Scientist: The target is a copper resistance CopC family protein from Steroidobacteraceae.

Target sequence: MSTRMLAALVMTFIATAAMAHSTLKSTVPPSDSVLSASPPEVVINFNEPARLVSVIVARAGAPERKLQFTPVAESTTFNVAAPALENGRNEIKWRALSKDGHPISGTIVIVVKPAAATPKSP

Starting minibinder: MSEEERELQEEFEKLIKEFMKLKPSKEAKKIAEGFVMMYFNPEYDLDFEEKEIVTEFFKEFVEEVANQ

This is the structural model for those sequences.
């Protein structure tokens, strides 16, 4: 049994954990938003320029649907117009390449809940 | 594989060959590996349109390296 194997395992674990969280700056709407209607657009902001490759909407029990965007070489901001989100929970999954050549991805959760003013009577 | 998808893959593979002929730096090779990974690794499961986007980005990158 080898002390070197334990040290290599620990270093690998730490390096893997550090890579996942530094690329996305923010989204509009923020993830986990609850909206009364589909937003007119979804904006994805990165901390550093990225090459956006794919944006899809996933919903439980439904096929994935592609969202349209303008693919530009290296931008920090991407605008996804007219996502036409359906009622309920929508997962917007994006995939990109960072400027350093790393594939990166993320998920934005948006819940559309119409008629929020409709009371639930006992 | 469709005829269109085969032709796109041939274009992407030609870009890889052109890139390597430029004798690129280690840094440029690492970026190119990202394009190759996204195109070919089944984990990403890109459809044809998404592969076209990756191919166009890679073409622009190869041209950028060629002009340095």
């Amino acid at each position: 049994m080898s002390t070197r194997m334990l040290a290599a395992l620990v270093m690998t674990f730490i390096a893997t954990a550090a890579m996942a969280h530094s690329t996305l700056k923010s989204t509009v709407p923020p993830s986990d938003s609850v909206l009364s209607a589909s937003p007119p657009e979804v904006v994805i902001n990165f901390n550093e320029p990225a090459r956006l490759v794919s944006v899809i909407v996933a919903r439980a029990g439904a096929p994935e649907r592609k969202l349209q965007f303008t693919p530009v070489a290296e931008s920090t901001t991407f605008n996804v117009a007219a996502p036409a989100l359906e009622n309920g929970r929508n997962e917007i999954k994006w995939r990109a390449l960072s400027k350093d050549g790393h594939p990166i991805s993320g998920t934005i959760v948006i819940v559309v809940k119409p008629a929020a003013a409709t009371p639930k009577s006992p | 594989m469709s005829e269109e998808e085969r032709e796109l893959q041939e274009e992407f593979e030609k870009l890889i060959k052109e890139f390597m002929k430029l004798k690129p730096s280690k840094e440029a090779k690492k970026i190119a590996e990202g394009f190759v990974m996204m195109y070919f690794n089944p984990e990403y499961d890109l459809d044809f349109e998404e592969k076209e986007i990756v191919t166009e980005f890679f073409k622009e990158f190869v041209e950028e390296v060629a002009n340095q």

Everything we say about binding comes from computed structures and outcomes, not from measurements.

The first trial swaps the binder's aspartate 47 to serine. What happens?

Colleague: It scores far below the starting design, which remains our template, the design we build on. Asp47, in the loop before helix 3, forms a salt bridge with the target's Lys66. With serine, no reliable pose emerges, so this arrangement may depend on that charge.

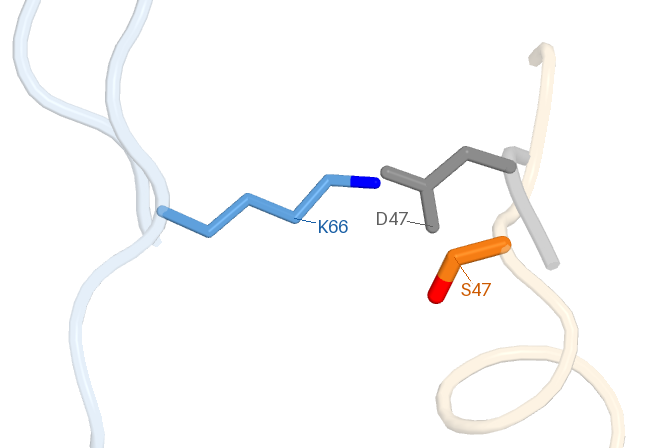
Aspartate 47 to serine near the target's Lys66, with the old side chain gray, the new one orange and target residues blue. These views use one predicted model apiece and draw its polar contacts as dashes; a bond that most other predictions lack is treated as absent in the text.

Scientist: What about phenylalanine 57 to histidine, in helix 3?

Colleague: Computed binding goes up, and His57 joins the template. Phenylalanine lies against the target's Arg51, Val53, Pro71, Val72 and Ala73. Histidine gives up Val53 and Pro71 but hydrogen-bonds to the backbone of the target's Leu52. A ring with polar nitrogens seems to suit this strand.

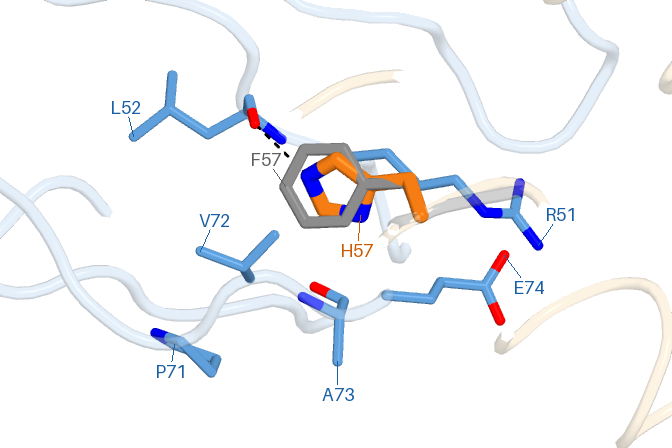
Phenylalanine 57 to histidine near the target's Arg51, Leu52 and Val72, with the old binder laid onto the new pose.

Scientist: And isoleucine 31 to leucine with aspartate 47 to asparagine?

Colleague: The pair scores far below the template, with no dependable pose. Ile31, in helix 2, normally touches the target's Asp100, and asparagine lacks the charge for the bridge to the target's Lys66. Either swap could be responsible.

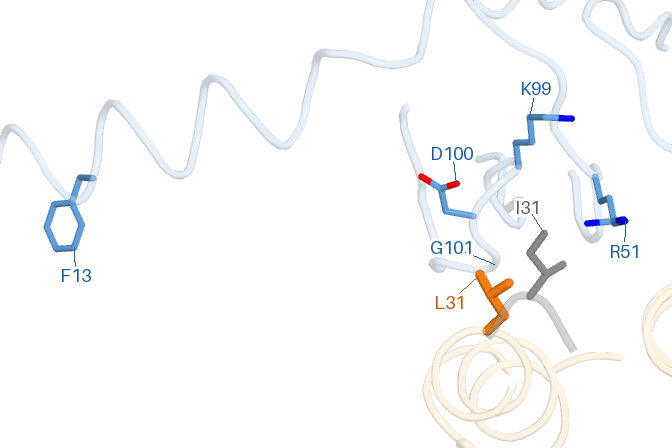
Isoleucine 31 to leucine near the target's Lys99, Asp100 and Gly101.

Scientist: Suppose we swap histidine 57 to valine?

Colleague: That is predicted to destabilize the complex, so histidine stays. Valine still meets the target's Arg51 but loses Val72, Ala73 and the hydrogen bond to Leu52. It is probably too short, and its side chain cannot hydrogen-bond.

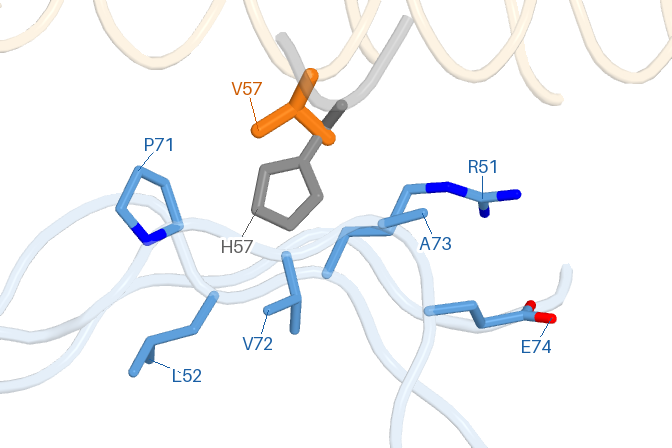
Histidine 57 to valine near the target's Arg51, Leu52, Val72 and Ala73.

Scientist: How do glutamate 33 to alanine and tyrosine 44 to phenylalanine fare together?

Colleague: They score above the template, and both are carried forward. Position 33, in helix 2, has no consistent target contact either way. In the following loop, Phe44 keeps tyrosine's backbone hydrogen bond to the target's Arg95 and its contact with Pro103. The hydroxyl looks dispensable, but these contacts don't explain the gain, and neither swap can be credited alone.

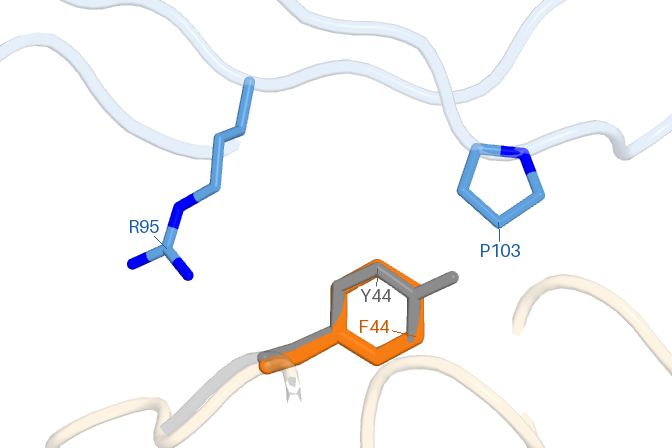
Tyrosine 44 to phenylalanine near the target's Arg95 and Pro103, with the old binder laid onto the new pose.

Scientist: What does phenylalanine 35 to tyrosine do, in helix 2?

Colleague: Computed binding goes down sharply, so the template keeps Phe35. Both rings rest against the target's Arg51 and Leu97, and tyrosine adds a hydrogen bond to Arg51. The binder's Glu60 also gains a salt bridge to that arginine, while its Glu56 leaves the target's Val72. Extra polar contacts don't guarantee a better prediction: this spot may prefer a wholly nonpolar side chain.

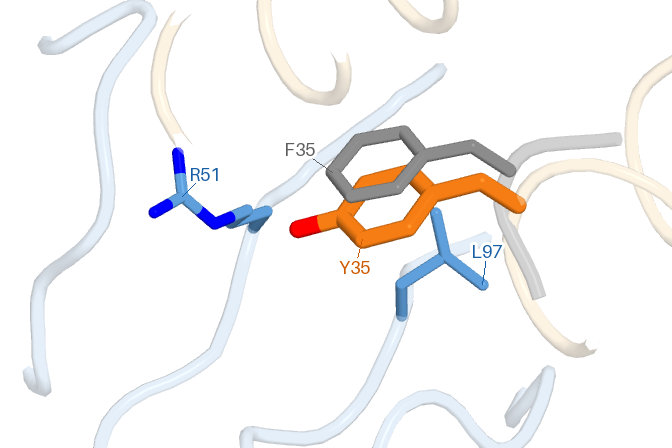
Phenylalanine 35 to tyrosine near the target's Arg51 and Leu97.

Scientist: Next comes phenylalanine 40 to glutamine with glutamate 60 to methionine.

Colleague: They score about level with the template and aren't kept. Position 40, in helix 2, holds no lasting contact with the target. In helix 3, Glu60 only grazes the target's Val72 and Ala73, while methionine settles against Ala73, with no net benefit for the pair.

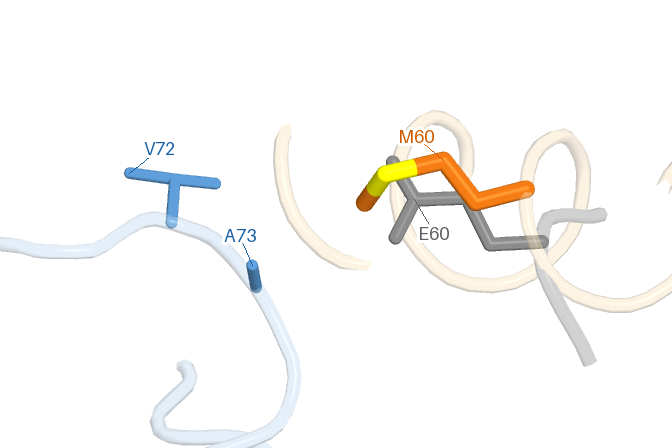
Glutamate 60 to methionine near the target's Val72 and Ala73.

Scientist: And glutamate 49 to tyrosine, early in helix 3?

Colleague: It scores below the template and is dropped. Glu49 forms a salt bridge with the target's Lys66 and a hydrogen bond with Gln68, whereas tyrosine merely brushes Gln68. An acid seems the better match for this polar patch.

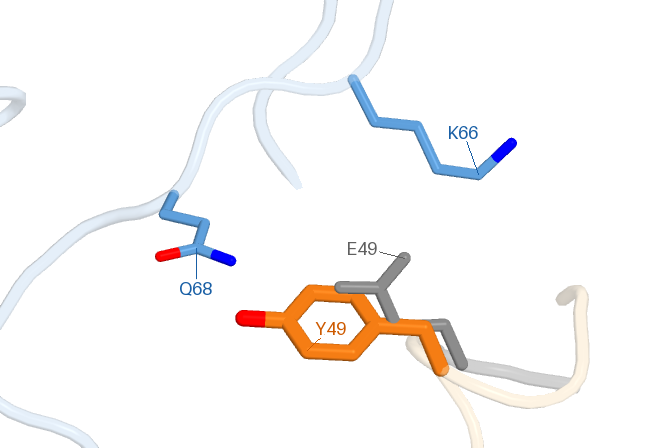
Glutamate 49 to tyrosine near the target's Lys66 and Gln68.

Scientist: What about phenylalanine 19 to tyrosine plus glycine 34 to asparagine?

Colleague: Computed binding goes down, and neither is kept. Position 19, in helix 1, doesn't engage the target consistently. In helix 2, Gly34 skims the target's Leu97 and Gly101, while asparagine presses against Gly101 and hydrogen-bonds to the Asp100 backbone. The bridge to the target's Lys66 also passes from the binder's Glu49 to Glu50. Crowding is possible, but the two swaps can't be separated.

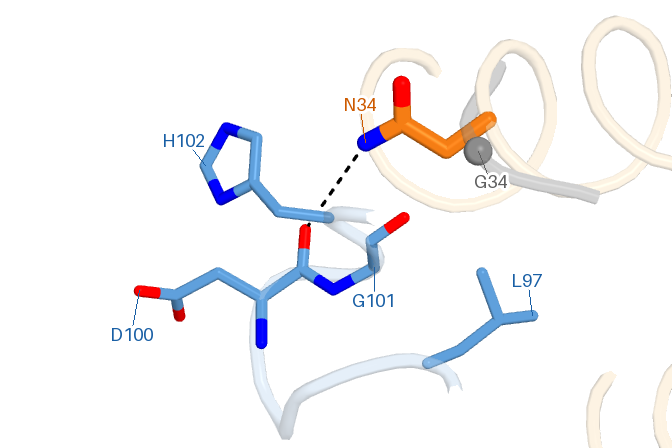
Glycine 34 to asparagine near the target's Leu97, Asp100 and Gly101.

Scientist: How does valine 54 to alanine do, in helix 3?

Colleague: Computed binding is essentially unchanged, and the template stands. Valine leans on the target's Val53, which alanine hardly reaches, so that contact apparently contributes little.

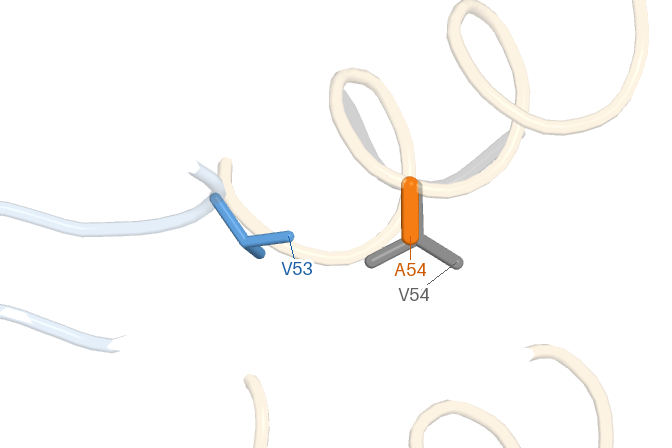
Valine 54 to alanine near the target's Val53.

Scientist: And glutamate 13 to aspartate, in helix 1?

Colleague: It scores on a par with the template and isn't adopted. The swap shortens the side chain while keeping its charge, and neither version reliably meets the target.

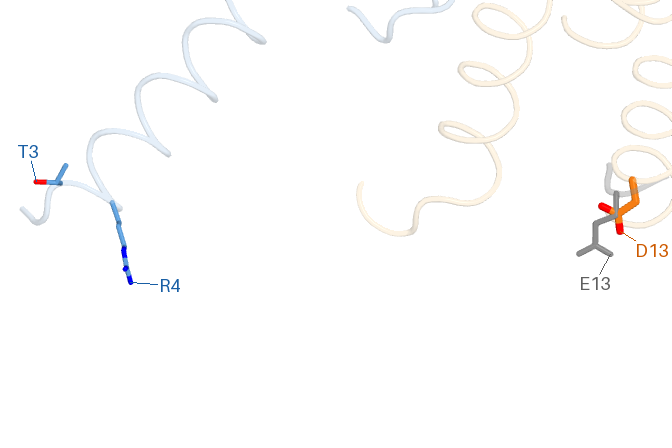
Glutamate 13 to aspartate, shown with the target's Thr3 and Arg4.

Scientist: What follows from phenylalanine 35 to aspartate?

Colleague: It is predicted to destabilize the complex greatly, so Phe35 stays. Aspartate loses the target's Arg51, despite their opposite charges, and scarcely reaches Leu97. Taken with tyrosine, this suggests the site wants nonpolar bulk against the leucine and the arginine's hydrocarbon stem.

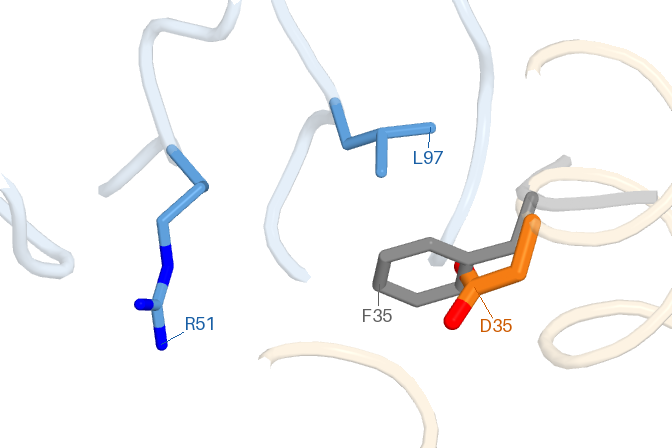
Phenylalanine 35 to aspartate near the target's Arg51 and Leu97.

Scientist: Now take phenylalanine 40 to tyrosine with phenylalanine 44 to leucine.

Colleague: These score below the template and are set aside. Position 40 still forms no regular contact. Leu44 lies against the target's Arg95 but loses the backbone hydrogen bond to it and the contact with Pro103. A ring may hold this loop in place better, though the swap at 40 could contribute.

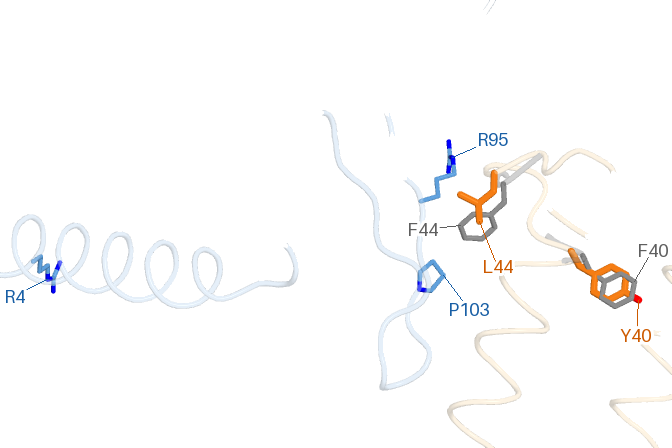
Phenylalanine 44 to leucine and phenylalanine 40 to tyrosine, shown with the target's Arg4, Arg95 and Pro103.

Scientist: What does isoleucine 31 to leucine do alone?

Colleague: Computed binding goes down steeply, and isoleucine remains. Both touch the target's Asp100, so the contacts don't explain it. This swap may have been enough to sink the earlier pair containing Asn47.

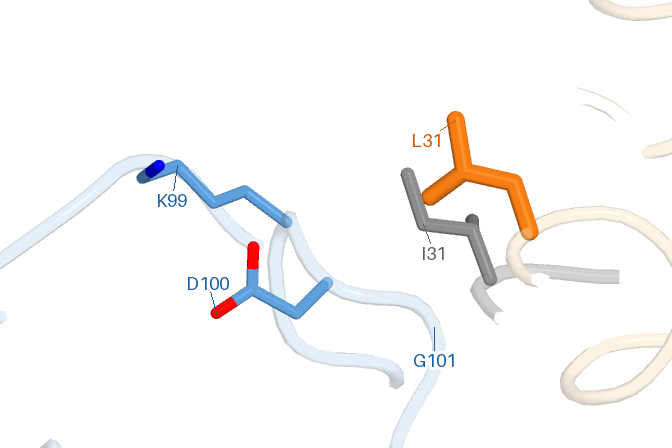
Isoleucine 31 to leucine beside the target's Lys99, Asp100 and Gly101.

Scientist: And phenylalanine 19 to valine?

Colleague: It scores much the same as the template, which we retain. Neither the ring nor the smaller valine stays in touch with the target from this helix 1 position.

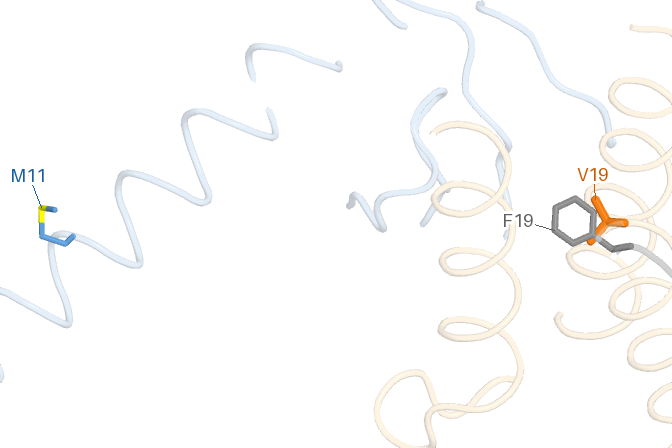
Phenylalanine 19 to valine, shown with the target's Met11.

Scientist: How about lysine 29 to phenylalanine with methionine 38 to isoleucine, both in helix 2?

Colleague: Together they score far below the template and are discarded. Position 29 has no sustained target contact. Met38 spans the target's Val53, Leu97 and Pro103, while isoleucine keeps only Leu97. Lost reach is a plausible cause, though this trial doesn't isolate it.

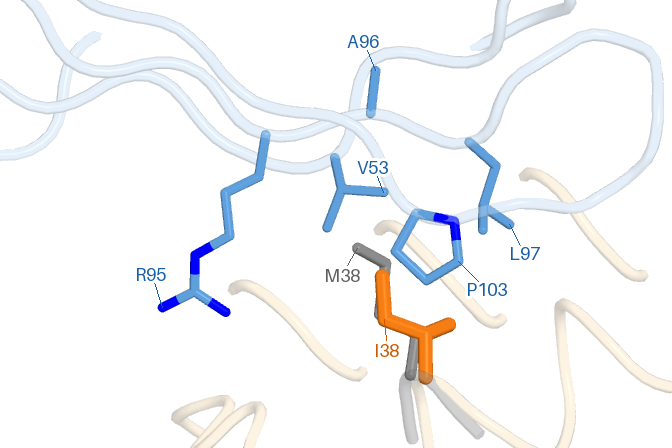
Methionine 38 to isoleucine near the target's Val53, Leu97 and Pro103.

Scientist: What happens with isoleucine 53 to serine, in helix 3?

Colleague: It is predicted to stabilize the complex greatly, and becomes the template. Isoleucine lies against the target's Val53 and Phe69. Serine instead hydrogen-bonds to that valine's backbone and touches the target's Ser54, and the pose shifts. The binder's Phe35 gains the target's Val53, and Met38 gains Arg95. A small polar side chain may let the helices seat better on these strands.

That comes despite some losses. The binder's Ile31 leaves the target's Asp100, and Glu49 loses its hydrogen bond to Gln68. The binder's Asp47 gives up Lys66 and ends up near the target's like-charged Glu64.

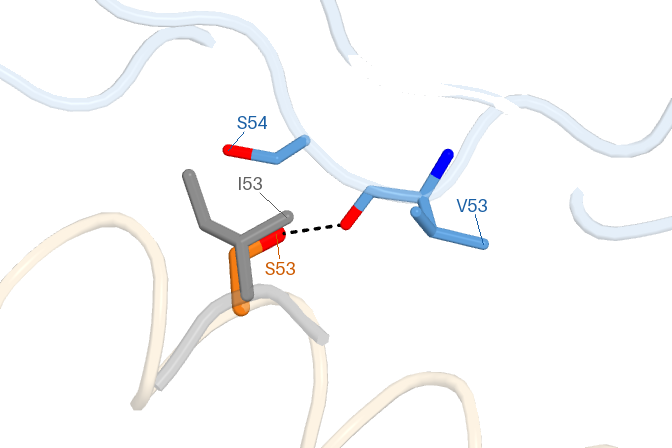
Isoleucine 53 to serine near the target's Val53 and Ser54, with the old binder laid onto the new pose.

Scientist: And methionine 38 to valine?

Colleague: Computed binding goes down, so methionine stays. Valine keeps the target's Pro103 but loses Val53, Arg95 and Leu97, although the binder's His57 gains a hydrogen bond to the Val53 backbone. As with isoleucine, a short branched side chain seems unable to cover this patch.

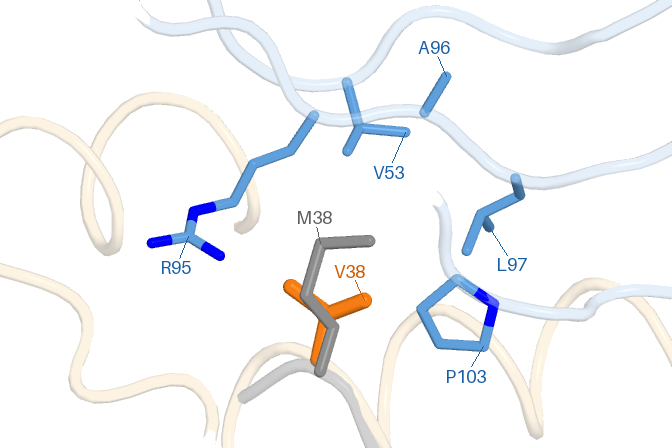
Methionine 38 to valine near the target's Val53, Arg95, Leu97 and Pro103.

Scientist: Which design comes out best overall?

Colleague: The one carrying Ala33, Phe44, Ser53 and His57. It scores far above the start, with a confidently predicted interface.

Final sequence: MSEEERELQEEFEKLIKEFMKLKPSKEAKKIAAGFVMMYFNPEFDLDFEEKESVTEHFKEFVEEVANQ

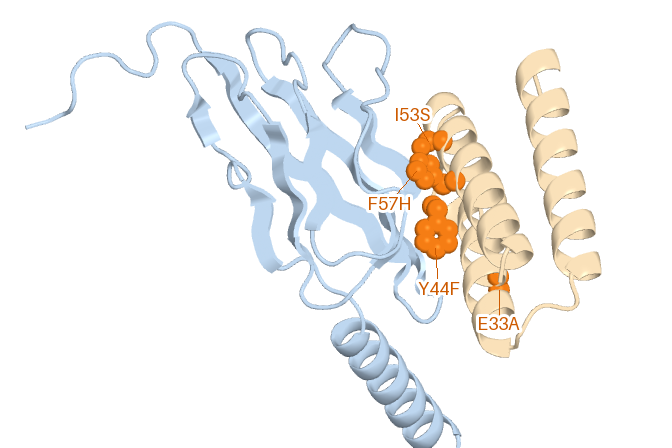
The whole final complex, with the target pale blue, the binder pale orange and side chains that differ from the start as orange spheres.

Scientist: So what does this target want from a binder?

Colleague: The predictions favor nonpolar cover over the target's Arg51, Val53, Leu97 and Pro103, supplied by phenylalanine at binder position 35, a long, flexible methionine at 38 and probably a ring at 44. They favor a small hydrogen-bonding serine at 53, against the target's Val53 backbone. Histidine is preferred at 57, though in the final pose it rests on the target's Val53, Phe69 and Val72 without its earlier hydrogen bond. The binder's acidic Glu50, Glu52 and Glu64 pair with the target's Arg95, Lys66 and Arg51, respectively.

The predictions argue against polar groups at 35 and short branched side chains at 38 or 57. Before the pose shifts, they also disfavor leucine at 31, serine at 47 and tyrosine at 49, while the single swaps at 13, 19 and 54 matter little.